# Side-chain changes in an antibody Fv directed at a bacterial Hpt domain-containing protein

The target was a bacterial Hpt domain-containing protein.

Target sequence: MNSKETIIVGNLKIIIRPDPDLADEAKWYRGQLEEYARSIRDAAHREDFQIVQEIGHRLKGSAVSFGFDEASEIGRFLEQSAKNNDAVSVKKGSDRLSDYLECVELISE

Starting Fv, numbered sequentially along each chain: VH: QVQLVQSGAEVKKPGASVKVSCKASGYTFTDYYMHWVRQAPGQGLEWMGYIYLYKDEIKYNEKFKGKATMTSDTSASTAYMELSSLRSDDTAVYYCARPIHRGIGEGGYWGQGTTVTVSS VL: DIVMTQSPSTLSASVGDRVTITCKASQSIYTALAWYQQKPGKAPKLLISDADYLQSGVPSRFSGSGSGTEFTLTISSLQPDDFATYFCQQFLTPPATFGQGTKLEIK

In silico complex, binder last:
Amino acid sequence: MNSKETIIVGNLKIIIRPDPDLADEAKWYRGQLEEYARSIRDAAHREDFQIVQEIGHRLKGSAVSFGFDEASEIGRFLEQSAKNNDAVSVKKGSDRLSDYLECVELISE
Amino acid sequence: QVQLVQSGAEVKKPGASVKVSCKASGYTFTDYYMHWVRQAPGQGLEWMGYIYLYKDEIKYNEKFKGKATMTSDTSASTAYMELSSLRSDDTAVYYCARPIHRGIGEGGYWGQGTTVTVSS
Amino acid sequence: DIVMTQSPSTLSASVGDRVTITCKASQSIYTALAWYQQKPGKAPKLLISDADYLQSGVPSRFSGSGSGTEFTLTISSLQPDDFATYFCQQFLTPPATFGQGTKLEIK
Repeated sequence: MNSKETIIVGNLKIIIRPDPDLADEAKWYRGQLEEYARSIRDAAHREDFQIVQEIGHRLKGSAVSFGFDEASEIGRFLEQSAKNNDAVSVKKGSDRLSDYLECVELISE
Repeated sequence: QVQLVQSGAEVKKPGASVKVSCKASGYTFTDYYMHWVRQAPGQGLEWMGYIYLYKDEIKYNEKFKGKATMTSDTSASTAYMELSSLRSDDTAVYYCARPIHRGIGEGGYWGQGTTVTVSS
Repeated sequence: DIVMTQSPSTLSASVGDRVTITCKASQSIYTALAWYQQKPGKAPKLLISDADYLQSGVPSRFSGSGSGTEFTLTISSLQPDDFATYFCQQFLTPPATFGQGTKLEIK
């Protein structure tokens, strides 16, 4: 449990404690995740699966490095769903990413 | 189809200023970062900064603070970069570039470049 | 600032050769690396994003690998169209710095 903690009941939160040496980078990356989520929502809506696949690939490869392990898993799911042209799964993955980001809170020591 | 069309070449004397334009089409102009990159003759690429209207952000490479001013005209889908107090070492090709996706990223779409020559 | 260092600065090769260009970052950029090709008088063209993701329309003889601080661009069998200058760029955090370039010349 080095970079992720238990979700807090009530106001559901996913606590992420980034590596202290990467705290500023994690904060910057958190802001970029929001931009990627916007792109995925728009692409999912218009069924542009190439865009979803490319961003999913990026999330899969990068998010875990900053402690966003679930975002990396969502990226893998989105990439695979987009490769299969599976619109239902892409929409699910898009919603899951948006929901995750609403719950994430970065805490630096 | 995403397209970035830049203003034409400029020849300036030292001490003057120049304003390069980059007109975007084929996408929602405010939804993406717009980067500026320079390339001095025979040299590599140098990141100058970005403007990102969705979040009202402008970020400069520290090297170009005070030299470059980035602005935009949203109604014309046009980004601008002004260089002030020109010197001969400001001679370069200046590019605008947009990422493929939202978020900061790699330059997927590039303008054709604007050559600025500063000579006495 | 994250410094990107390419090697070699100039590379001479013949058509059909396997060519490798290296890019090193001064700190980890994970996979946030792009490769560009540039021909004289032209804007750069994106070849590879995220260290290994080949862009649409780029020939499959191009490939990228690496993560962290060391990255490679490989051309498996060099073609006449591949003589150009190649740049890497990190896009993890601003400033989004470029490597100094590798000029690939015909031998």

All structures were predicted, and every binding outcome was computed from their interfaces rather than measured.

## The CDR3 loops and CDR-L1

The first trial combined heavy-chain R102D and E106Y. Arg102 had lain against target Glu35, Arg38 and Ser39 and formed a salt bridge with Asp42, while Glu106 had paired with target Arg58. Predicted binding was weaker, and the starting design remained the current lead. The variant could not be placed reliably, plausibly because both salt bridges were removed.

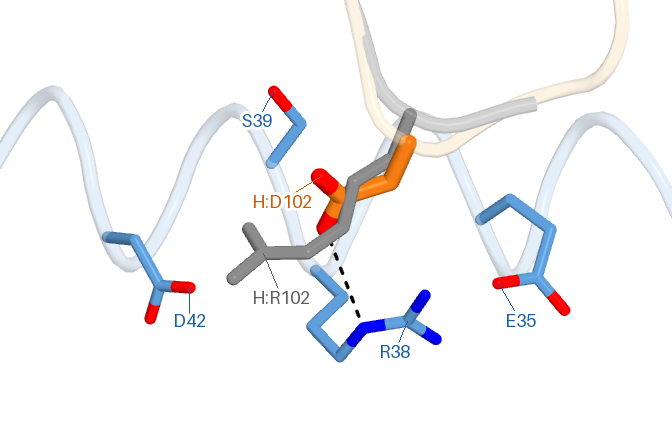
Heavy-chain R102D is shown near target Arg38 and Asp42, with the old side chain gray, the new one orange and target residues blue. Throughout, dashed lines are the polar contacts of just the one model drawn; the text counts only contacts that most of the models share.

The second trial paired heavy-chain G105P with light-chain F91H. Gly105 had grazed target Arg58, and Phe91 had rested against it. The variant underperformed in silico and was set aside. Pro105 reached target Trp28, but His91 scarcely met Arg58, and heavy-chain Ile104 moved its packing from target Trp28 and Gln32 to Tyr36 and Arg58. Either a reshaped loop or the lost phenyl contact could have been responsible.

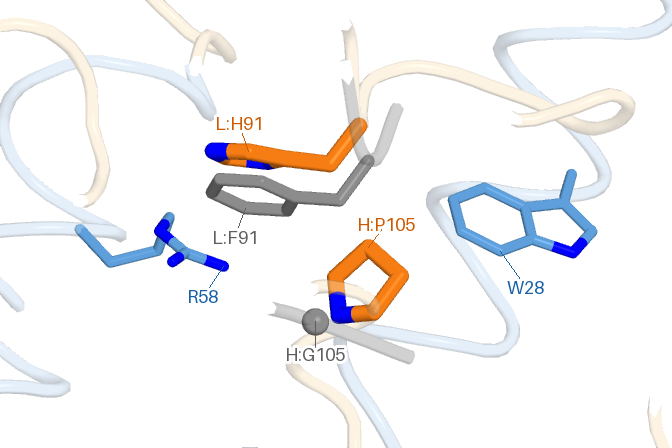
Light-chain F91H and heavy-chain G105P are shown with target Trp28 and Arg58.

The third trial introduced light-chain Y30F and A32F. Tyr30 had contacted target Ser65 and Phe66, whereas Ala32 had no consistent partner. The pair was predicted to improve binding and became the current lead. Phe30 kept the old contacts and added target Leu22, and Phe32 settled among target Trp28, Tyr29, Ser62 and Phe66. Filling this aromatic patch probably outweighed the contacts lost elsewhere, although neither change was tested alone.

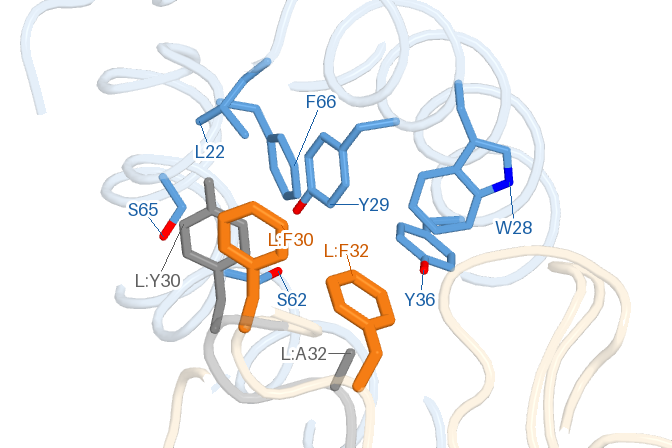
Light-chain Y30F and A32F are shown among target Leu22, Trp28, Tyr29, Ser62, Ser65 and Phe66.

## Around target Glu54 and Glu35

The fourth trial made heavy-chain H101N and light-chain Y53K. His101 had lain against target Glu54 and Ile55, and Tyr53 against target Glu54 and His57. The changes were expected to reduce affinity sharply and were dropped. No dependable binding arrangement emerged, suggesting that ring packing served this surface better than a possible new charge pair with Glu54.

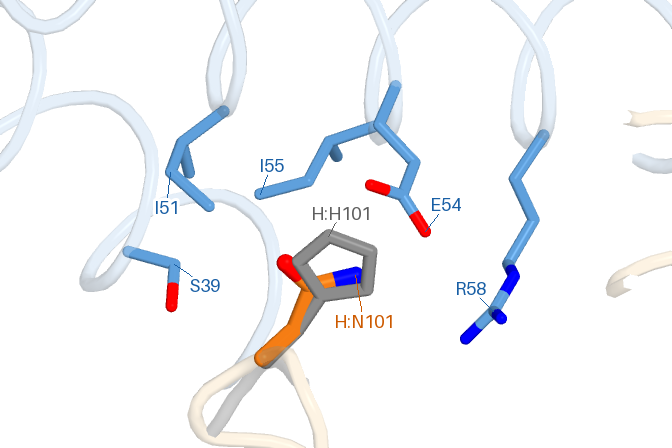
Heavy-chain H101N is overlaid on the earlier design's pose near target Glu54, Ile55 and Arg58.

Heavy-chain Y52P and E106Q followed in the fifth trial. Tyr52 had packed against and hydrogen-bonded to target Glu35; Glu106 had bridged to target Arg58 while lying near the like-charged Glu54. Predicted binding was much weaker, and the current lead stood. The complex was too uncertain to interpret, but proline may have distorted CDR-H2, and neutral glutamine could not preserve the salt bridge.

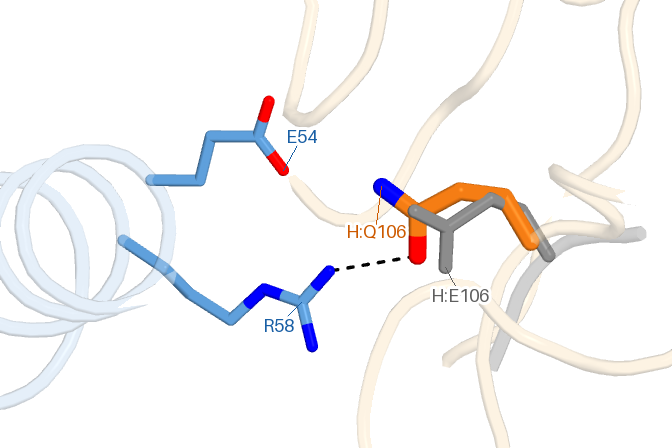
Heavy-chain E106Q is shown with target Glu54 and Arg58.

The sixth trial joined heavy-chain Y52N, at the same Glu35 contact, to light-chain F30I, where phenylalanine had touched target Leu22, Ser65 and Phe66. Predicted binding was essentially unchanged, and the current lead was retained. Asn52 only brushed Glu35, Ile30 met target Ser62, Ser65 and Phe66, and light-chain Phe32 lost its packing with target Trp28 and Phe66. Neither replaced ring therefore appeared indispensable.

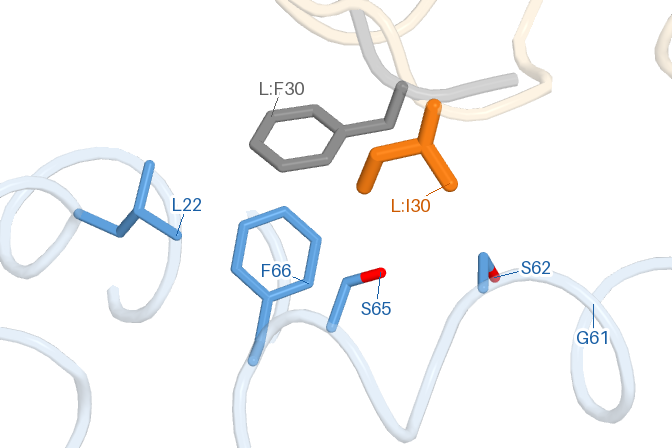
Light-chain F30I is shown beside target Leu22, Ser62, Ser65 and Phe66.

## CDR-L1 and the tip of CDR-H3

The seventh trial made only light-chain F32Y, at the ring surrounded by target Trp28, Tyr29, Ser62 and Phe66. It was predicted to impair binding severely and was not kept. The model gave no trustworthy placement. Since only a hydroxyl was added, the site probably lacked either room or a hydrogen-bonding partner for it.

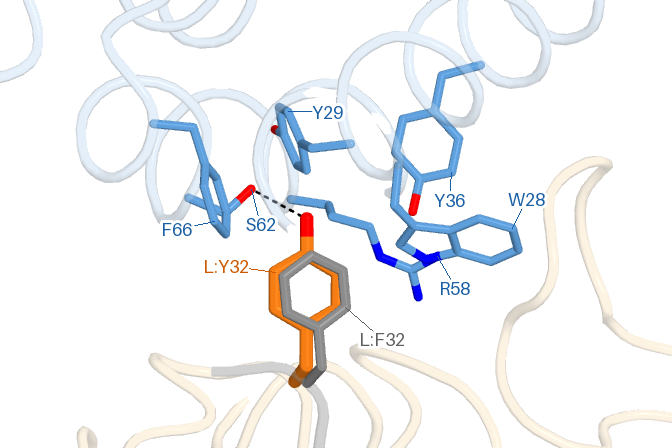
Light-chain F32Y is shown among target Trp28, Tyr29, Tyr36, Ser62 and Phe66.

The eighth trial combined heavy-chain G103L with light-chain T31N. Gly103 had lightly touched target Gln32, Glu35 and Tyr36, and Thr31 had skimmed target Gly61 and Ser62. The variant underperformed greatly in silico and was discarded. Its contacts could not be assigned; leucine may have crowded the target helix or disfavored a turn that required glycine, though Asn31 could also have contributed.

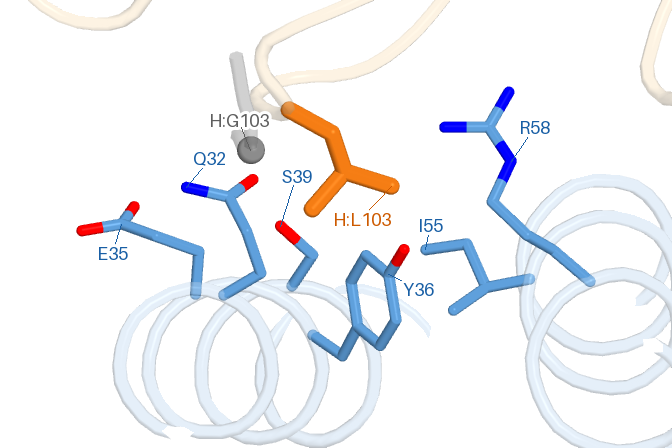
Heavy-chain G103L is shown near target Gln32, Glu35 and Tyr36.

The ninth trial made heavy-chain I104G alone. Ile104 had leaned on target Trp28 and Gln32, with a backbone hydrogen bond to the latter. The change was expected to enhance affinity and entered the current lead. Gly104 made only a glancing contact with target Arg58, so its contacts did not explain the gain. Less bulk or greater backbone freedom may have let the loop sit more comfortably.

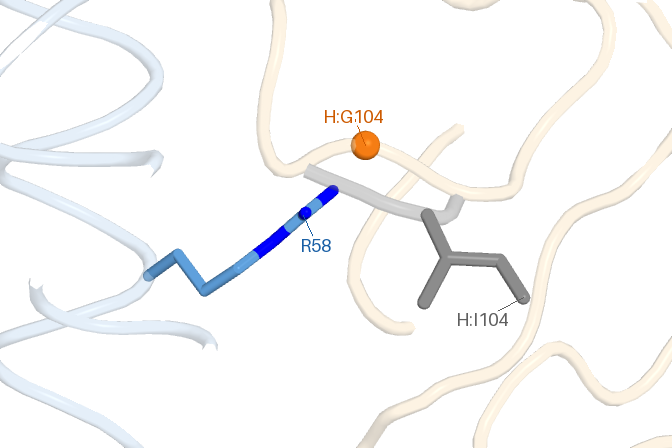
Heavy-chain I104G is shown near target Arg58, with the old binder overlaid on the new pose.

## The target's Arg38 to Asp42 stretch and the light-chain contacts

The tenth trial introduced heavy-chain R102Y and light-chain L92F. Arg102 had lain along target Arg38, Ser39 and Asp42, pairing with the aspartate but sitting close to the arginine's positive charge. Leu92 had hardly reached target Trp28. Predicted binding was stronger, and both changes were carried forward. Tyr102 preserved the packing and a backbone hydrogen bond to Ser39 and hydrogen-bonded to Asp42, while Phe92 engaged target Glu25, Trp28 and Phe66. Relief of repulsion, fuller aromatic packing or both may have helped.

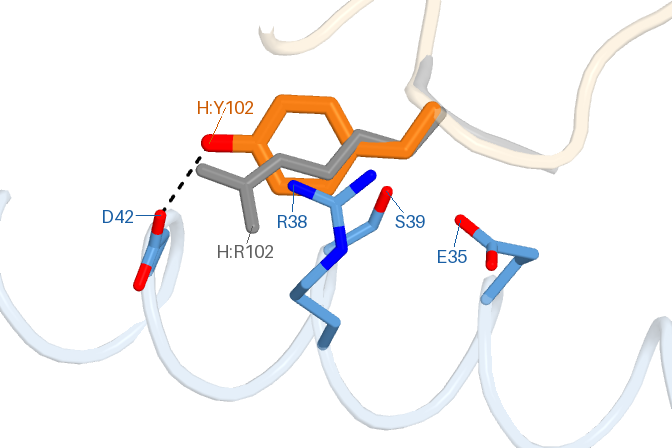
Heavy-chain R102Y is shown with target Glu35, Arg38, Ser39 and Asp42.

The eleventh trial paired heavy-chain Y102F with light-chain F30H. Tyr102 had hydrogen-bonded to target Asp42, and Phe30 had covered target Leu22, Ser65 and Phe66. The pair was predicted to impair binding greatly and was rejected. No reliable pose was found. Loss of the tyrosine hydroxyl was a plausible cause, as was a more polar ring on a largely hydrophobic patch.

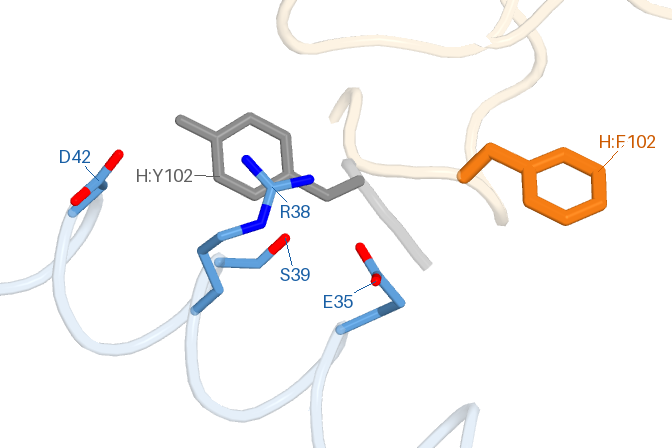
Heavy-chain Y102F is overlaid on the earlier design's pose beside target Arg38, Ser39 and Asp42.

The twelfth trial made light-chain F30Y and Y53N, replacing the rings that had met target Leu22, Ser65 and Phe66, and target Glu54 and His57, respectively. Predicted binding was far weaker, so the current lead stayed. Tyr30 merely grazed Leu22, while Asn53 touched His57 and hydrogen-bonded to the Glu54 backbone. The Fv shifted: CDR-H1 gained contacts, but heavy-chain Tyr52 and Lys55 lost their hold on target Glu35. Poorer light-chain packing may have allowed this movement.

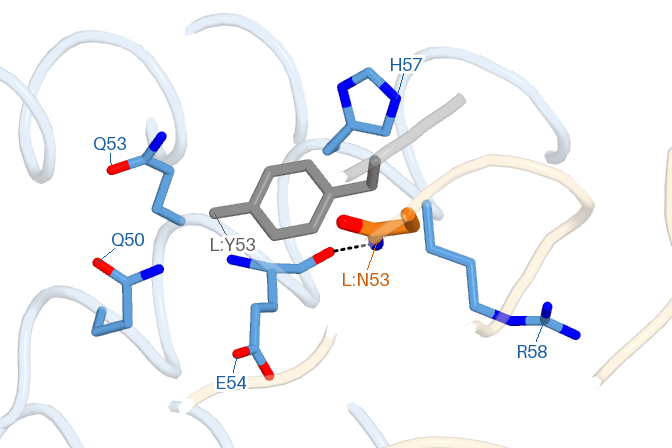
Light-chain Y53N is shown near target Gln53, Glu54 and His57.

In the thirteenth trial, heavy-chain Y54E and Y102L altered two neighbors of target Arg38, with Tyr102 also having engaged Ser39 and Asp42. The changes were expected to reduce affinity substantially and were not adopted. The binding geometry was unresolved. Any attraction between glutamate and Arg38 apparently failed to offset the loss of both rings and the hydrogen bond to Asp42.

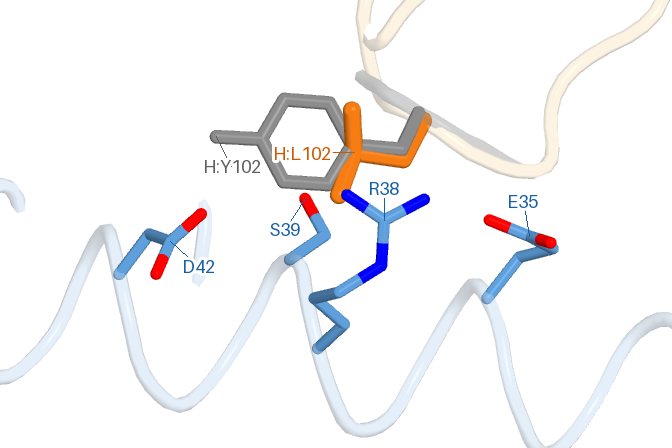
Heavy-chain Y102L is shown with target Glu35, Arg38, Ser39 and Asp42.

The fourteenth trial combined heavy-chain D31Y with the light-chain framework change S49Y. Asp31 had formed a salt bridge and a backbone hydrogen bond with target Arg38, while lying near target Asp42; Ser49 had hydrogen-bonded to target Glu54. The variant underperformed by a wide margin in silico and was set aside. It could not be positioned with confidence, perhaps because bulky rings disrupted these short polar contacts.

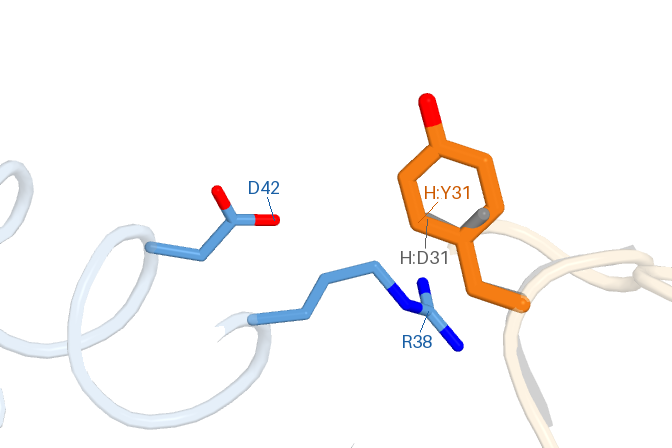
Heavy-chain D31Y is overlaid on the earlier design's pose near target Arg38 and Asp42.

The fifteenth trial made heavy-chain Y102I and G104A. Tyr102 had spanned target Arg38, Ser39 and Asp42, and Gly104 had just reached target Arg58. Predicted binding was much weaker, and neither change was kept. Ile102 lay against target Ile55 and Arg58 instead, and Ala104 found no stable partner. Departure from the Asp42 site was a likely cost, although alanine may also have restricted the loop.

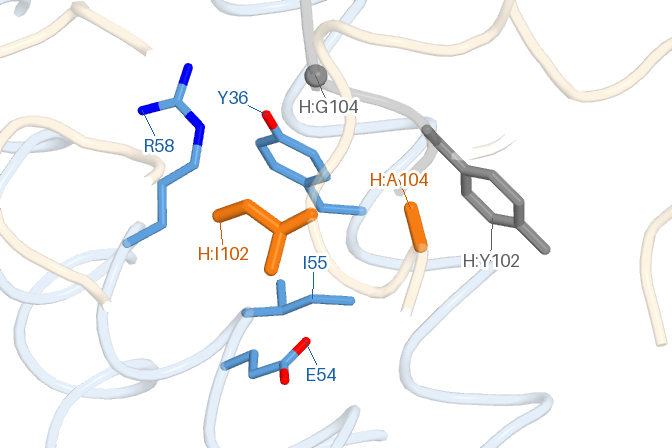
Heavy-chain Y102I and G104A are shown near target Ile55 and Arg58, with the old binder overlaid on the new pose.

The sixteenth trial made heavy-chain Y102Q alone, at the same contact with target Arg38, Ser39 and Asp42. It was predicted to impair binding severely, leaving the current lead in place. Gln102 only skimmed target Glu35, Tyr36 and Ser39, and the Fv shifted. CDR-H1 gained contacts, but heavy-chain Tyr52 and Lys55 lost their polar bonds to target Glu35, and heavy-chain His101 left target Ile55. Hydrogen-bonding capacity without the ring's shape and reach appeared insufficient.

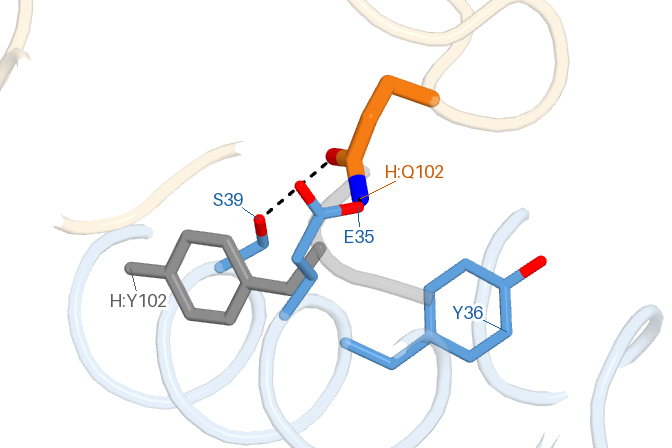
Heavy-chain Y102Q is shown near target Glu35, Tyr36 and Ser39, with the old binder overlaid on the new pose.

## The interface as a whole

The best design came from the tenth trial and far outperformed the starting Fv in silico, with a confidently predicted interface. It carried heavy-chain R102Y and I104G and light-chain Y30F, A32F and L92F.

Final sequence: VH: QVQLVQSGAEVKKPGASVKVSCKASGYTFTDYYMHWVRQAPGQGLEWMGYIYLYKDEIKYNEKFKGKATMTSDTSASTAYMELSSLRSDDTAVYYCARPIHYGGGEGGYWGQGTTVTVSS VL: DIVMTQSPSTLSASVGDRVTITCKASQSIFTFLAWYQQKPGKAPKLLISDADYLQSGVPSRFSGSGSGTEFTLTISSLQPDDFATYFCQQFFTPPATFGQGTKLEIK

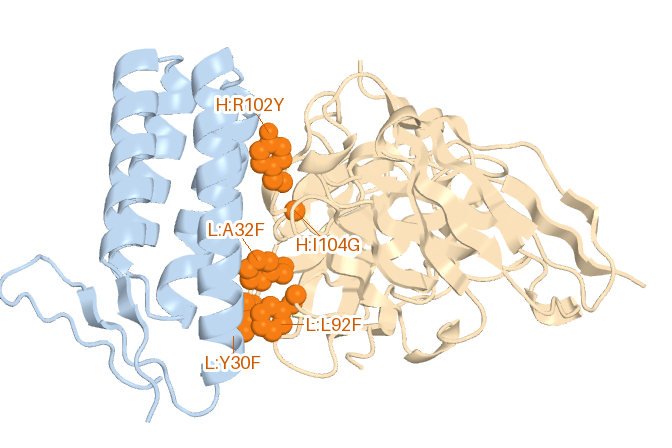
The whole final complex is shown with the target pale blue, the binder pale orange and side chains that differ from the start as orange spheres.

The predictions favored nonpolar rings against the target patch around Trp28 and Phe66, supplied by light-chain Phe30, Phe32 and Phe92. Position 32 did not tolerate an added hydroxyl, whereas position 30 accepted isoleucine in a paired change. At target Arg38, Ser39 and Asp42, they favored heavy-chain Tyr102, an uncharged ring able to donate a hydrogen bond. Every replacement of that tyrosine underperformed in silico, although only glutamine was tested alone. Glycine was preferred at heavy-chain 104 and, less certainly, at 103.

The favored design also matched the target's charges: heavy-chain Asp31 met Arg38, heavy-chain Lys55 met Glu35, and heavy-chain Glu106 and light-chain Asp50 met Arg58. Heavy-chain His101 and light-chain Tyr53 and Phe91 laid rings along the target helix from Glu54 to Arg58. Though drawn mostly from paired changes, the predictions argued against removing these rings or salt bridges, adding bulk or rigidity to the CDR-H3 tip, or putting polar groups into the aromatic patch.